# An antibody Fv against ribosomal protein L29

The surface this antibody covers has two parts: a stretch of helices, and an extended C-terminal tail where hydrophobic and acidic residues mingle. It belongs to 50S ribosomal protein L29 from Parvularculaceae. All structures and binding effects described here are inferred by computation, not observed in experiments.

Target sequence: MTDRANAETVREKIAELSDLRLQALAFRVWRAARSKQKKQRSRAMRLAPLFRAELKSRRLVESPAAE

Starting Fv: VH: QVQLVQSGSEVKKPGASVKVSCKASGYDLYPYEISWVRQAPGQGLEWMGWILLFYGKTKYGNNLQGRVTVTTDTSTATAYMEVRSLTSDDTAVYYCARRGLFVLANNLEVWGQGTLVTVSS VL: DVVMTQSPLSLPVTLGQPASISCRSSQSLLYRNGNNYLNWFQQRPGQSPRRLIYKASNRDSGVPDRFSGSGSGTTFTLKISRVEAEDVGIYYCMQNVYARYTFGQGTKVEIK

The two are predicted to dock like this:
């Protein structure tokens, strides 16, 4: 319940972002996923799929060969 | 502005391996695809493979699968391409190319200067 | 793999005149999003390749407007409206819709 509700709330917040802000935050999440700091890295790794999904649904990343 | 600088030319014997580096100079805010393309003397362009960090995926050319490995070190903004079990047919200039994946920015593609690898006995 | 076939392979041109290069693919390059993933590259003598056109008709930044691309599906054309001396080199089409990218054989453009 709590974990599912938290993920849905995060998706809703991501869905409300402008295209430019979504791209900027996704880049920061992607960089943080490579951080040497465990907590930062772990949180970013959980967020990255949500940002990736939203970028793809808006067609803001483009790689037909990878899909 | 992103610029790609490749490692220097190499002379190798058959059976050896070569690892070419490709380093971004400057600032890059976008996720990217990195491709490796080679060109034998007097020949056309041959795509060797790509790595897509955003997707965690790689793909290689049909005739090269198994001998080629592409990797990256994002902390140094450097891509690497290794070709194992070299033969004289691998003599070529090796290029890296980077393409931004974000649609909102200019979909700019940047190429490295090329690295000559000569394989001779 | 998708076979990319260019025509002509050698193209002598006169300065100031138009030039046209064809590229045919063995499979459709039209993706389900409506875009054709066909690219044109220029390689000047002794230089790295440079992308001119992406998605069949979009000029890259800094590419002069005398270059234009057209076509859909399996047939594509690169046009140079007025050839300049710096346009000498080899031109390649390339598809990036399928996982393994493939290039055409190249078209050598020379000033006659």
């Amino acid at each position: 319940m709590t974990d599912r509700a938290n993920a849905e709330t995060v998706r809703e917040k991501i869905a409300e972002l402008s295209d430019l802000r979504l791209q900027a935050l996704a880049f920061r999440v992607w960089r943080a996923a490579r951080s040497k700091q465990k907590k930062q890295r772990s949180r970013a790794m959980r967020l990255a799929p949500l940002f990736r999904a939203e970028l793809k649904s808006r067609r803001l990343v483009e790689s037909p060969a990878a899909e | 502005q992103v610029q790609l600088v490749q490692s220097g030319s190499e002379v190798k014997k058959p059976g050896a391996s070569v690892k070419v580096s490709c380093k971004a100079s400057g600032y890059d805010l976008y996720p990217y695809e990195i491709s490796w393309v080679r060109q034998a003397p007097g020949q056309g362009l041959e795509w060797m493979g790509w790595i897509l960090l955003f997707y965690g995926k790689t793909k290689y050319g049909n005739n090269l699968q198994g001998r080629v490995t592409v990797t990256t070190d994002t902390s140094t903004a450097t891509a690497y391409m290794e070709v194992r079990s070299l033969t004289s047919d691998d003599t070529a200039v090796y290029y890296c190319a980077r393409r931004g994946l974000f649609v909102l920015a200019n979909n700019l593609e940047v190429w490295g200067q090329g690295t000559l690898v000569t394989v001779s006995s | 793999d998708v076979v990319m076939t260019q025509s002509p392979l050698s193209l002598p041109v006169t300065l100031g005149q138009p030039a046209s290069i064809s590229c045919r693919s063995s499979q459709s390059l039209l993706y389900r999003n409506g875009n054709n993933y066909l690219n044109w590259f220029q390689q000047r003598p002794g230089q790295s390749p440079r992308r001119l056109i992406y998605k069949a008709s979009n000029r890259d930044s800094g590419v002069p407007d005398r270059f234009s691309g057209s076509g859909s599906g399996t047939t594509f054309t690169l046009k140079i409206s007025r050839v300049e001396a710096e346009d000498v080199g080899i031109y390649y089409c390339m598809q990036n819709v399928y996982a393994r990218y493939t290039f055409g054989q190249g078209t050598k453009v020379e000033i006659k």

Antibody residues are marked VH or VL and numbered sequentially along each chain, without an antibody numbering scheme. Unmarked residues belong to the target. Each design is made from, and compared with, the best one so far, called the parent.

At the start, CDR-H3 touches target Leu20, Gln23 and Leu55 and forms backbone hydrogen bonds with Leu60 and Glu62. CDR-H2 reaches Arg52, Ala65 and Ala66, while VL meets Glu62, Pro64 and Glu67.

## CDR-H2, CDR-L3 and the target's tail

Q: What happens with VH Leu52 to Gln in CDR-H2 and VL Val97 to Leu in CDR-L3?

A: The design is expected to be a stronger binder and becomes the parent. VH Gln52 trades the leucine's contact with Ala66 for a hydrogen bond to Ser63, a natural partner for an amide. Where valine only grazed Pro64, the longer VL Leu97 rests against it and forms a backbone hydrogen bond with Ala65. Either replacement could account for the gain.

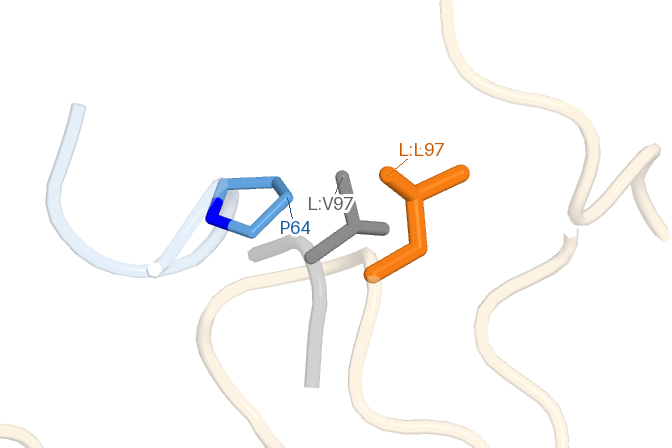
VL Val97 to Leu beside target Pro64, with the old side chain gray, the new one orange and the target's residues blue. Each close-up shows one of several predicted models, with close polar atoms joined by dashes; the text follows the consensus of the predictions, so the two can differ.

Q: How do VH Trp50 to Phe and Gly56 to Glu in CDR-H2 fare alongside VH Ala105 to Ser in CDR-H3?

A: A stronger binder is expected, and all three are carried forward. VH Glu56 places a negative charge where glycine had no lasting contact, forming a salt bridge with Arg52. VH Ser105 turns a faint touch on Gln23 into a hydrogen bond. The smaller VH Phe50 keeps Ala65 but gives up Ala66. The new polar pairings plausibly outweigh that loss.

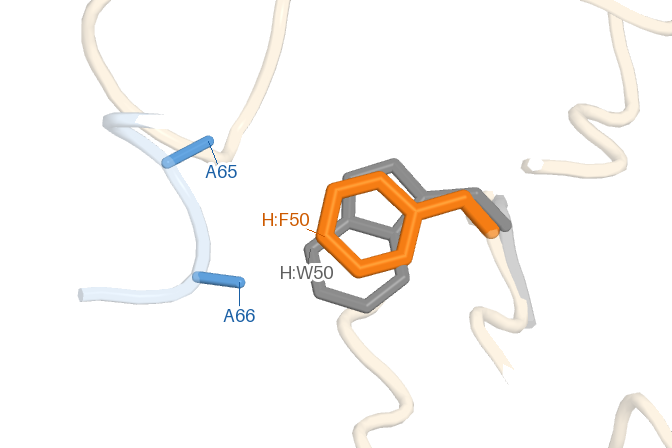
VH Trp50 to Phe, with target Ala65 and Ala66.

Q: What follows from VH Arg99 to Thr in CDR-H3, with VL Leu97 to Val and Arg100 to Ser in CDR-L3?

A: The design is expected to be about as strong a binder as the parent, which stays. VH Thr99 loses the arginine's marginal contact with Glu62 and Ser63, and VL position 100 has no stable contact either way. VL Val97 gives up the Pro64 packing and Ala65 bond, so these seem dispensable, though new VH contacts with Phe27, Trp30 and Ala65 may compensate.

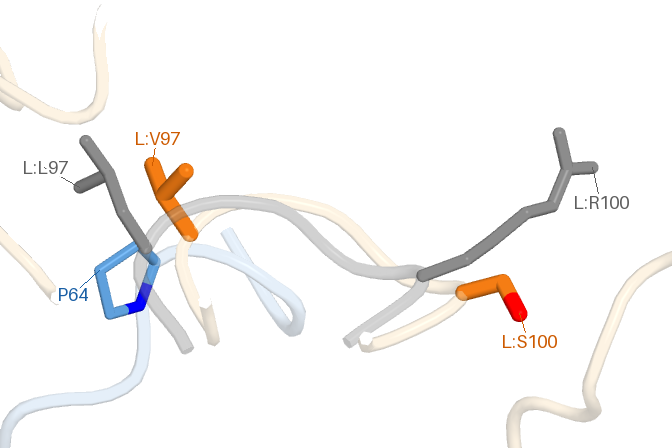
VL Leu97 to Val and Arg100 to Ser, with target Pro64.

Q: What about VH Asp28 to Thr in CDR-H1, VH Phe54 to Ile and VL Leu97 to Phe?

A: This is expected to be a much weaker binder, with no reliable placement on the target. In the parent, VH Asp28 touches Trp30, VL Leu97 touches Pro64, and VH Phe54 spreads across Arg52, Leu55, Lys56 and Val61. A branched isoleucine may cover that patch less well than a flat ring, but the cause remains uncertain.

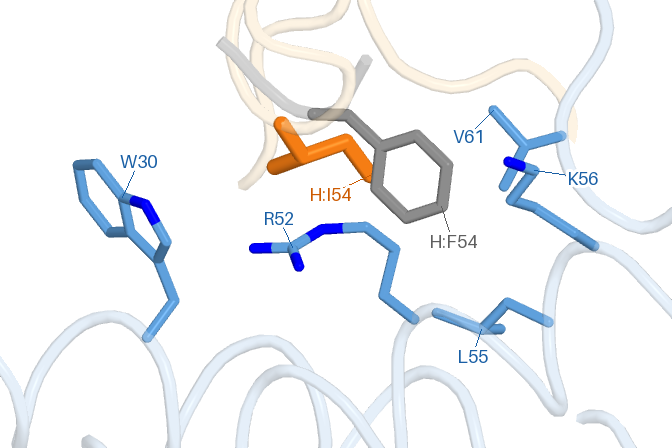
VH Phe54 to Ile, laid onto the parent's pose, with target Trp30, Arg52, Leu55, Lys56 and Val61.

## CDR-H3 and the surrounding loops

Q: How does the interface respond to VH Leu101 to Lys and Val103 to Phe in CDR-H3, plus VL Tyr37 to Phe in CDR-L1?

A: The Fv is expected to be a far weaker binder, and the model finds no convincing pose. The parent's VH Leu101 and Val103 pair backbone to backbone with Glu62 and Leu60. Adding charge and bulk could disturb that pairing, which needs close alignment. VL Phe37 also lacks the hydroxyl that could bond to Glu62.

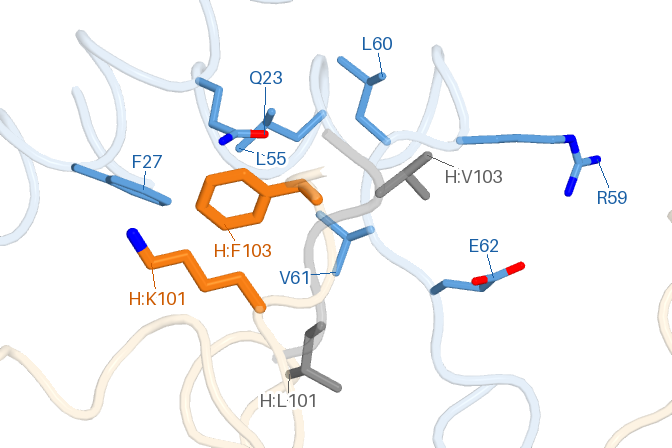
VH Val103 to Phe and Leu101 to Lys, laid onto the parent's pose, with target Gln23, Phe27, Leu55 and Arg59 through Glu62.

Q: What comes of VH Pro31 to Tyr in CDR-H1, VH Glu56 to Gln and VL Tyr101 to Val in CDR-L3?

A: A much weaker binder is expected, without a trustworthy pose. The replacements remove a rigid proline lying against Phe27, the charge paired with Arg52, and a ring touching Ala65. Any of these losses could matter.

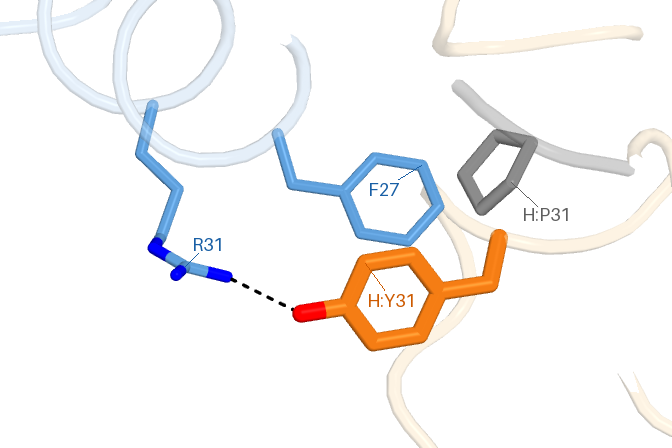
VH Pro31 to Tyr, with target Phe27 and Arg31.

Q: And VH Phe54 to Tyr together with VH Ser105 to Phe?

A: The result is expected to be a weaker binder. VH Tyr54 still touches Arg52, Leu55 and Val61, but loses Lys56 and the backbone hydrogen bond to Arg52. VH Phe105 gives up the Gln23 bond without finding a partner. Nearby, VH Phe102 loses Phe27 and VH Leu104 loses Asp19, suggesting that the added bulk unsettles CDR-H3.

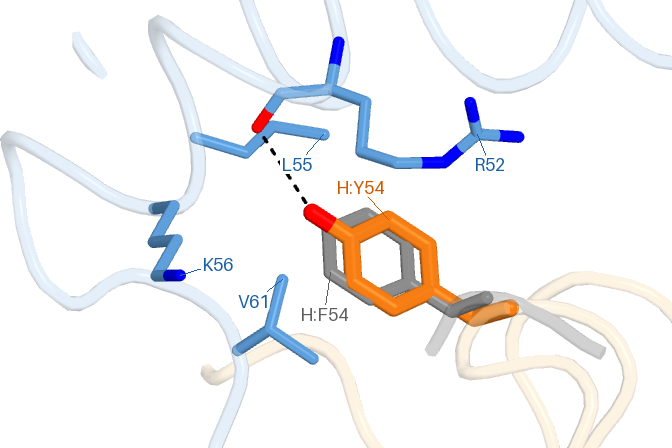
VH Phe54 to Tyr, with target Arg52, Leu55, Lys56 and Val61.

Q: What is the effect of VH Phe102 to Leu in CDR-H3, VL Tyr37 to Lys and VL Tyr98 to Ser in CDR-L3?

A: The design is expected to be a weaker binder. VH Phe102 connects Gln23 and Phe27 with Leu55 and Val61; leucine keeps the first pair and gains Trp30, but loses the second pair. The ring may be needed to span both. VL Lys37 only brushes Glu62 despite their opposite charges, and loses Pro64. VL position 98 remains peripheral.

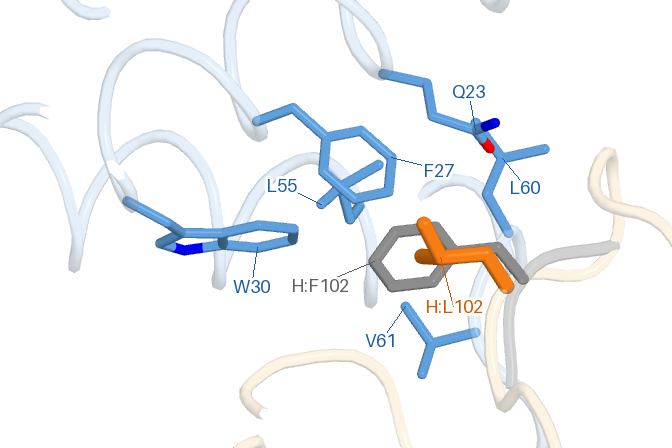
VH Phe102 to Leu, with target Gln23, Phe27, Trp30, Leu55, Leu60 and Val61.

## CDR-H1, CDR-L1 and the loops along the tail

Q: How do VH Tyr30 to Asn in CDR-H1 and VL Tyr31 to Glu in CDR-L1 compare with the parent?

A: Together they are expected to make a far weaker binder. VH Asn30 loses the tyrosine's packing against Trp30 and scarcely reaches Phe27, probably being too small and polar for this aromatic patch. VL Glu31 gains a salt bridge with Arg59 but abandons Pro64 and Glu67. A new charge pair does not guarantee a better design.

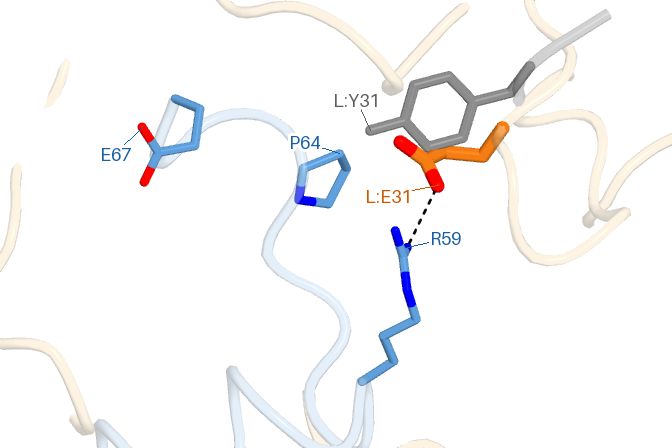
VL Tyr31 to Glu, with target Arg59, Pro64 and Glu67.

Q: What if three positions revert: VH Phe50 to Trp, VH Ser105 to Ala and VL Leu97 to Val?

A: An equally strong binder is expected, roughly speaking, so the parent stays. VH Trp50 regains Ala66, VH Ala105 loses the Gln23 bond, and VL Val97 loosens from Pro64 and Ala65. Only VH Gln52 and Glu56 now differ from the start, suggesting that this pair carries much of the gain so far.

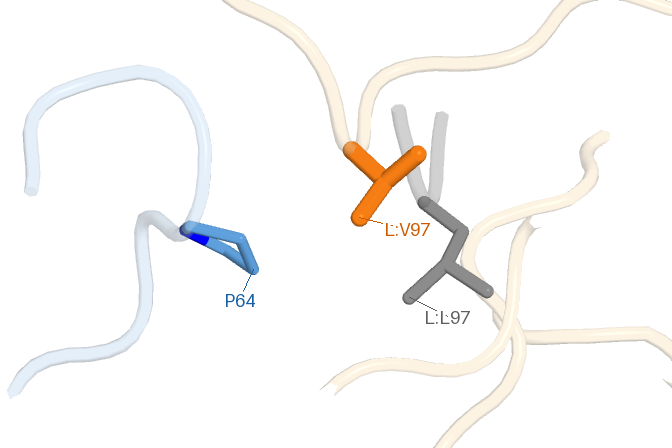
VL Leu97 to Val, with target Pro64.

Q: What happens with VH Leu101 to Phe, VH Val103 to Tyr and VL Tyr31 to Pro?

A: This combination is expected to be a weaker binder. Both VH rings preserve the backbone bonds and add contact with Val61, while VH Tyr103 also reaches Arg59. However, VL Pro31 loses Pro64 and Glu67, and CDR-H2 loses contacts with Ser63 and Ala65. The extra packing apparently fails to offset these losses.

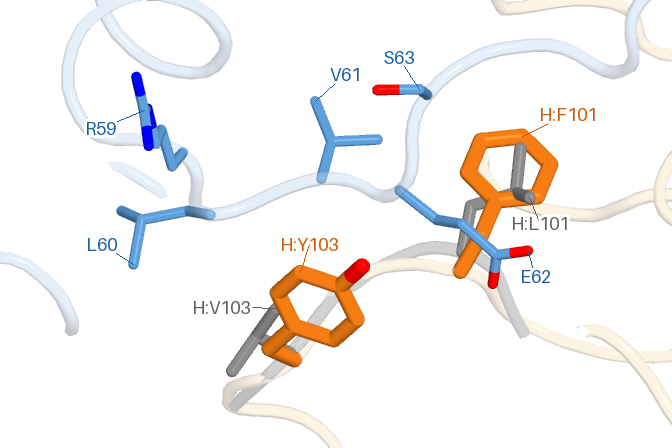
VH Val103 to Tyr and Leu101 to Phe, with target Arg59 through Ser63.

Q: What about VH Leu53 to Ile in CDR-H2, VH Leu101 to Asp and VL Leu97 to Tyr?

A: A far weaker binder is expected, and its placement is uncertain. VH Leu53 has no lasting contact in the parent. VH Asp101 would put a negative charge where the backbone pairs with acidic Glu62, and VL Tyr97 might crowd Pro64. Neither explanation is tested separately.

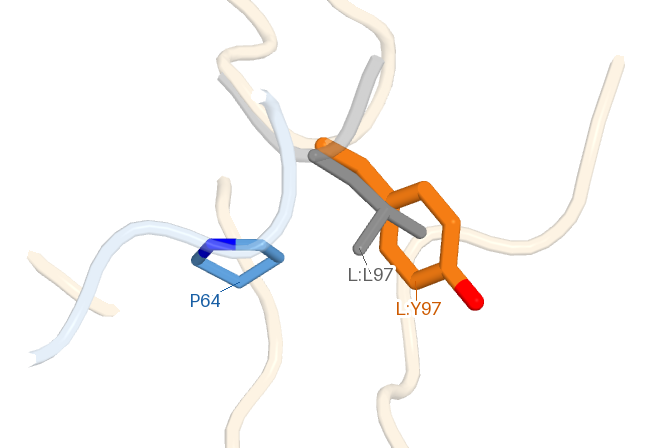
VL Leu97 to Tyr, laid onto the parent's pose, with target Pro64.

## The CDR3 flanks and the helical face

Q: What follows from VH Gly100 to Asn and Leu108 to Lys in CDR-H3, with VL Arg100 to Pro?

A: The design is expected to be a stronger binder and becomes the parent. None of these positions holds a steady target contact before or after. VH Lys59 gains a hydrogen bond to the Ala65 backbone, but the contacts do little to explain the result. Replacing glycine and introducing proline may stiffen the loops helpfully.

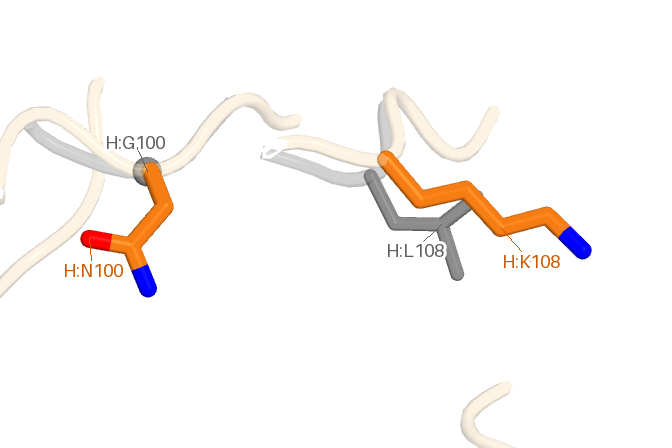
VH Gly100 to Asn and Leu108 to Lys, with no target residue near enough to draw.

Q: How do VH Tyr30 to Leu, VH Phe54 to Trp and VL Tyr37 to Asp fare?

A: They are expected to give a stronger binder, and all are carried forward. The pose shifts. VH Trp54 keeps Arg52 and Leu55, trades Lys56 and Val61 for Ala26, Phe27 and Trp30, and makes a backbone hydrogen bond with Trp30. Its broad ring plausibly suits this aromatic surface. VH Leu30 preserves packing against Phe27 and Trp30, while VL Asp37 loses Glu62 and Pro64. Elsewhere, VH Glu56 gains a salt bridge with Arg34 and VH Gln52 releases Ser63.

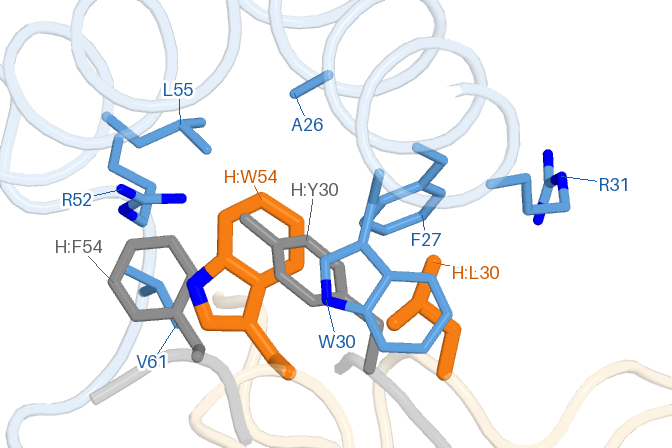
VH Phe54 to Trp and Tyr30 to Leu, with target Ala26, Phe27, Trp30, Arg31, Arg52, Leu55 and Val61.

Q: What comes of VH Leu104 to Arg in CDR-H3 with VL Tyr101 to Ser?

A: The Fv is expected to be a much weaker binder, with no dependable pose. VH Leu104 sits against Asp19, Leu20 and Leu60. Arginine could in principle pair with the aspartate, but probably suits the two leucines poorly. VL Ser101 also removes the ring beside Ala65.

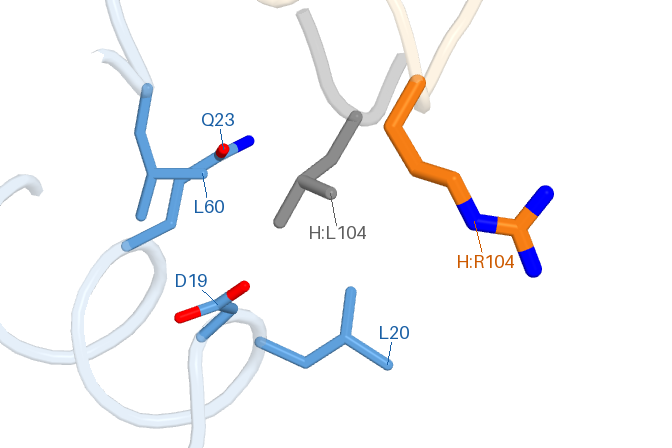
VH Leu104 to Arg, laid onto the parent's pose, with target Asp19, Leu20, Gln23 and Leu60.

Q: And VH Leu30 to Phe, VH Val103 to Ile and VH Leu104 to Gln?

A: A far weaker binder is expected, again without a credible pose. Glutamine brings polarity to the Leu20 and Leu60 patch, echoing the previous design. The other replacements add bulk beside Phe27, Trp30 and Leu60, so the blame cannot be assigned.

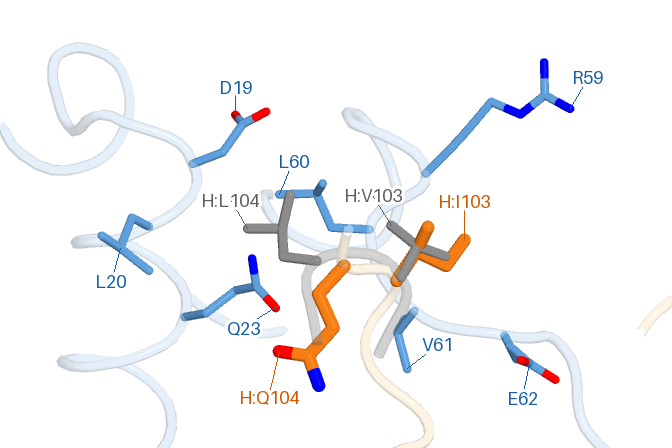
VH Val103 to Ile and Leu104 to Gln, with target Asp19, Leu20, Gln23 and Arg59 through Glu62.

Q: What is the effect of VH Trp54 to Phe, VH Leu101 to Ile and VH Phe102 to Leu?

A: This is expected to be a much weaker binder. VH Phe54 regains Lys56 and Val61 but loses Ala26, Phe27, Leu55 and the bond to Trp30. VH Leu102 gains Trp30 but loses Phe27, Leu55 and Val61. VH Ile101 keeps the Glu62 backbone bond. Shrinking both aromatic side chains probably leaves Phe27 and Leu55 poorly covered.

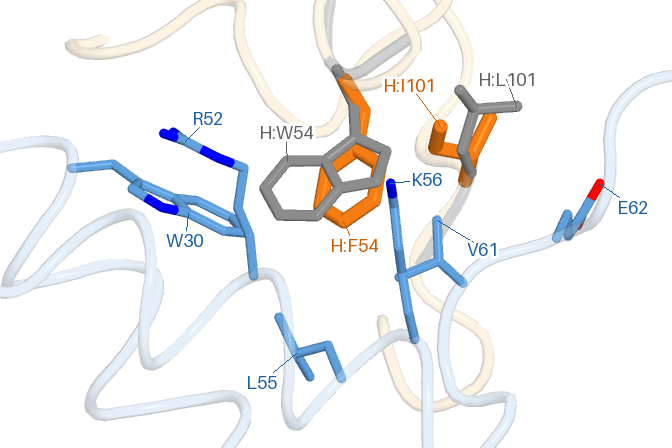
VH Trp54 to Phe and Leu101 to Ile, with the parent laid onto the new pose, beside target Trp30, Arg52, Leu55, Lys56, Val61 and Glu62.

Q: What happens with VH Leu30 to Phe, VH Lys57 to Leu in CDR-H2 and VH Ser105 to Leu?

A: The design is expected to be a far weaker binder, although the replaced positions' contacts hardly explain why. VH Phe30 still touches Phe27 and Trp30, VH Leu57 still touches Pro64, and VH Leu105 only skims Gln23 and Phe27. Elsewhere, CDR-H2 loses contacts with Phe27, Trp30 and Ala65, perhaps because the added bulk displaces it.

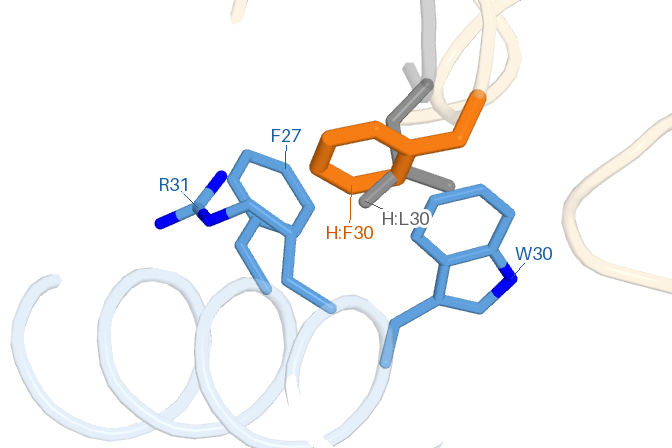
VH Leu30 to Phe, with target Phe27, Trp30 and Arg31.

## The whole interface

The best design is the parent that introduced VH Trp54. It also carries VH Leu30, Phe50, Gln52, Glu56, Asn100, Ser105 and Lys108, with VL Asp37, Leu97 and Pro100. It is expected to be a much stronger binder than the start, and its interface is confidently modelled.

Its sequence: VH: QVQLVQSGSEVKKPGASVKVSCKASGYDLLPYEISWVRQAPGQGLEWMGFIQLWYEKTKYGNNLQGRVTVTTDTSTATAYMEVRSLTSDDTAVYYCARRNLFVLSNNKEVWGQGTLVTVSS VL: DVVMTQSPLSLPVTLGQPASISCRSSQSLLYRNGNNDLNWFQQRPGQSPRRLIYKASNRDSGVPDRFSGSGSGTTFTLKISRVEAEDVGIYYCMQNLYAPYTFGQGTKVEIK

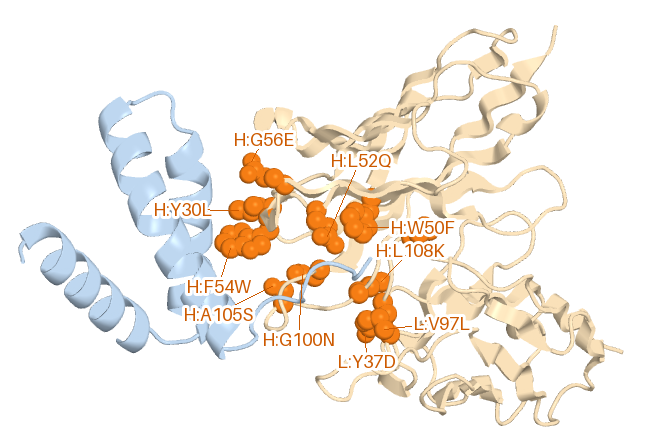
The final complex, with the target pale blue, the binder pale orange and side chains that differ from the start as orange spheres.

Because replacements come in groups, preferences at single positions remain inferences. On the helices, the predictions favor broad aromatic side chains, VH Trp54 and Phe102, covering Phe27 and Leu55, with VH Leu30 against Phe27 and Trp30. Acidic VH Asp28 and Glu56 complement Arg31 and Arg34.

Along the tail, they favor keeping VH Leu101 and Val103 for backbone pairing with Glu62 and Leu60, and hydrophobic VH Leu104 against Leu20 and Leu60. Positive charges meet the acids: VH Arg99 and VL Lys55 at Glu62, and VH Lys59 at Glu67. CDR-L3 holds Ala66 through backbone bonds, with VL Tyr101 against Ala65.

The predictions disfavor designs with charge at VH 101, polar side chains at VH 104, leucine at VH 102, extra bulk at VH 103 or 105, or aromatic rings at VL 97.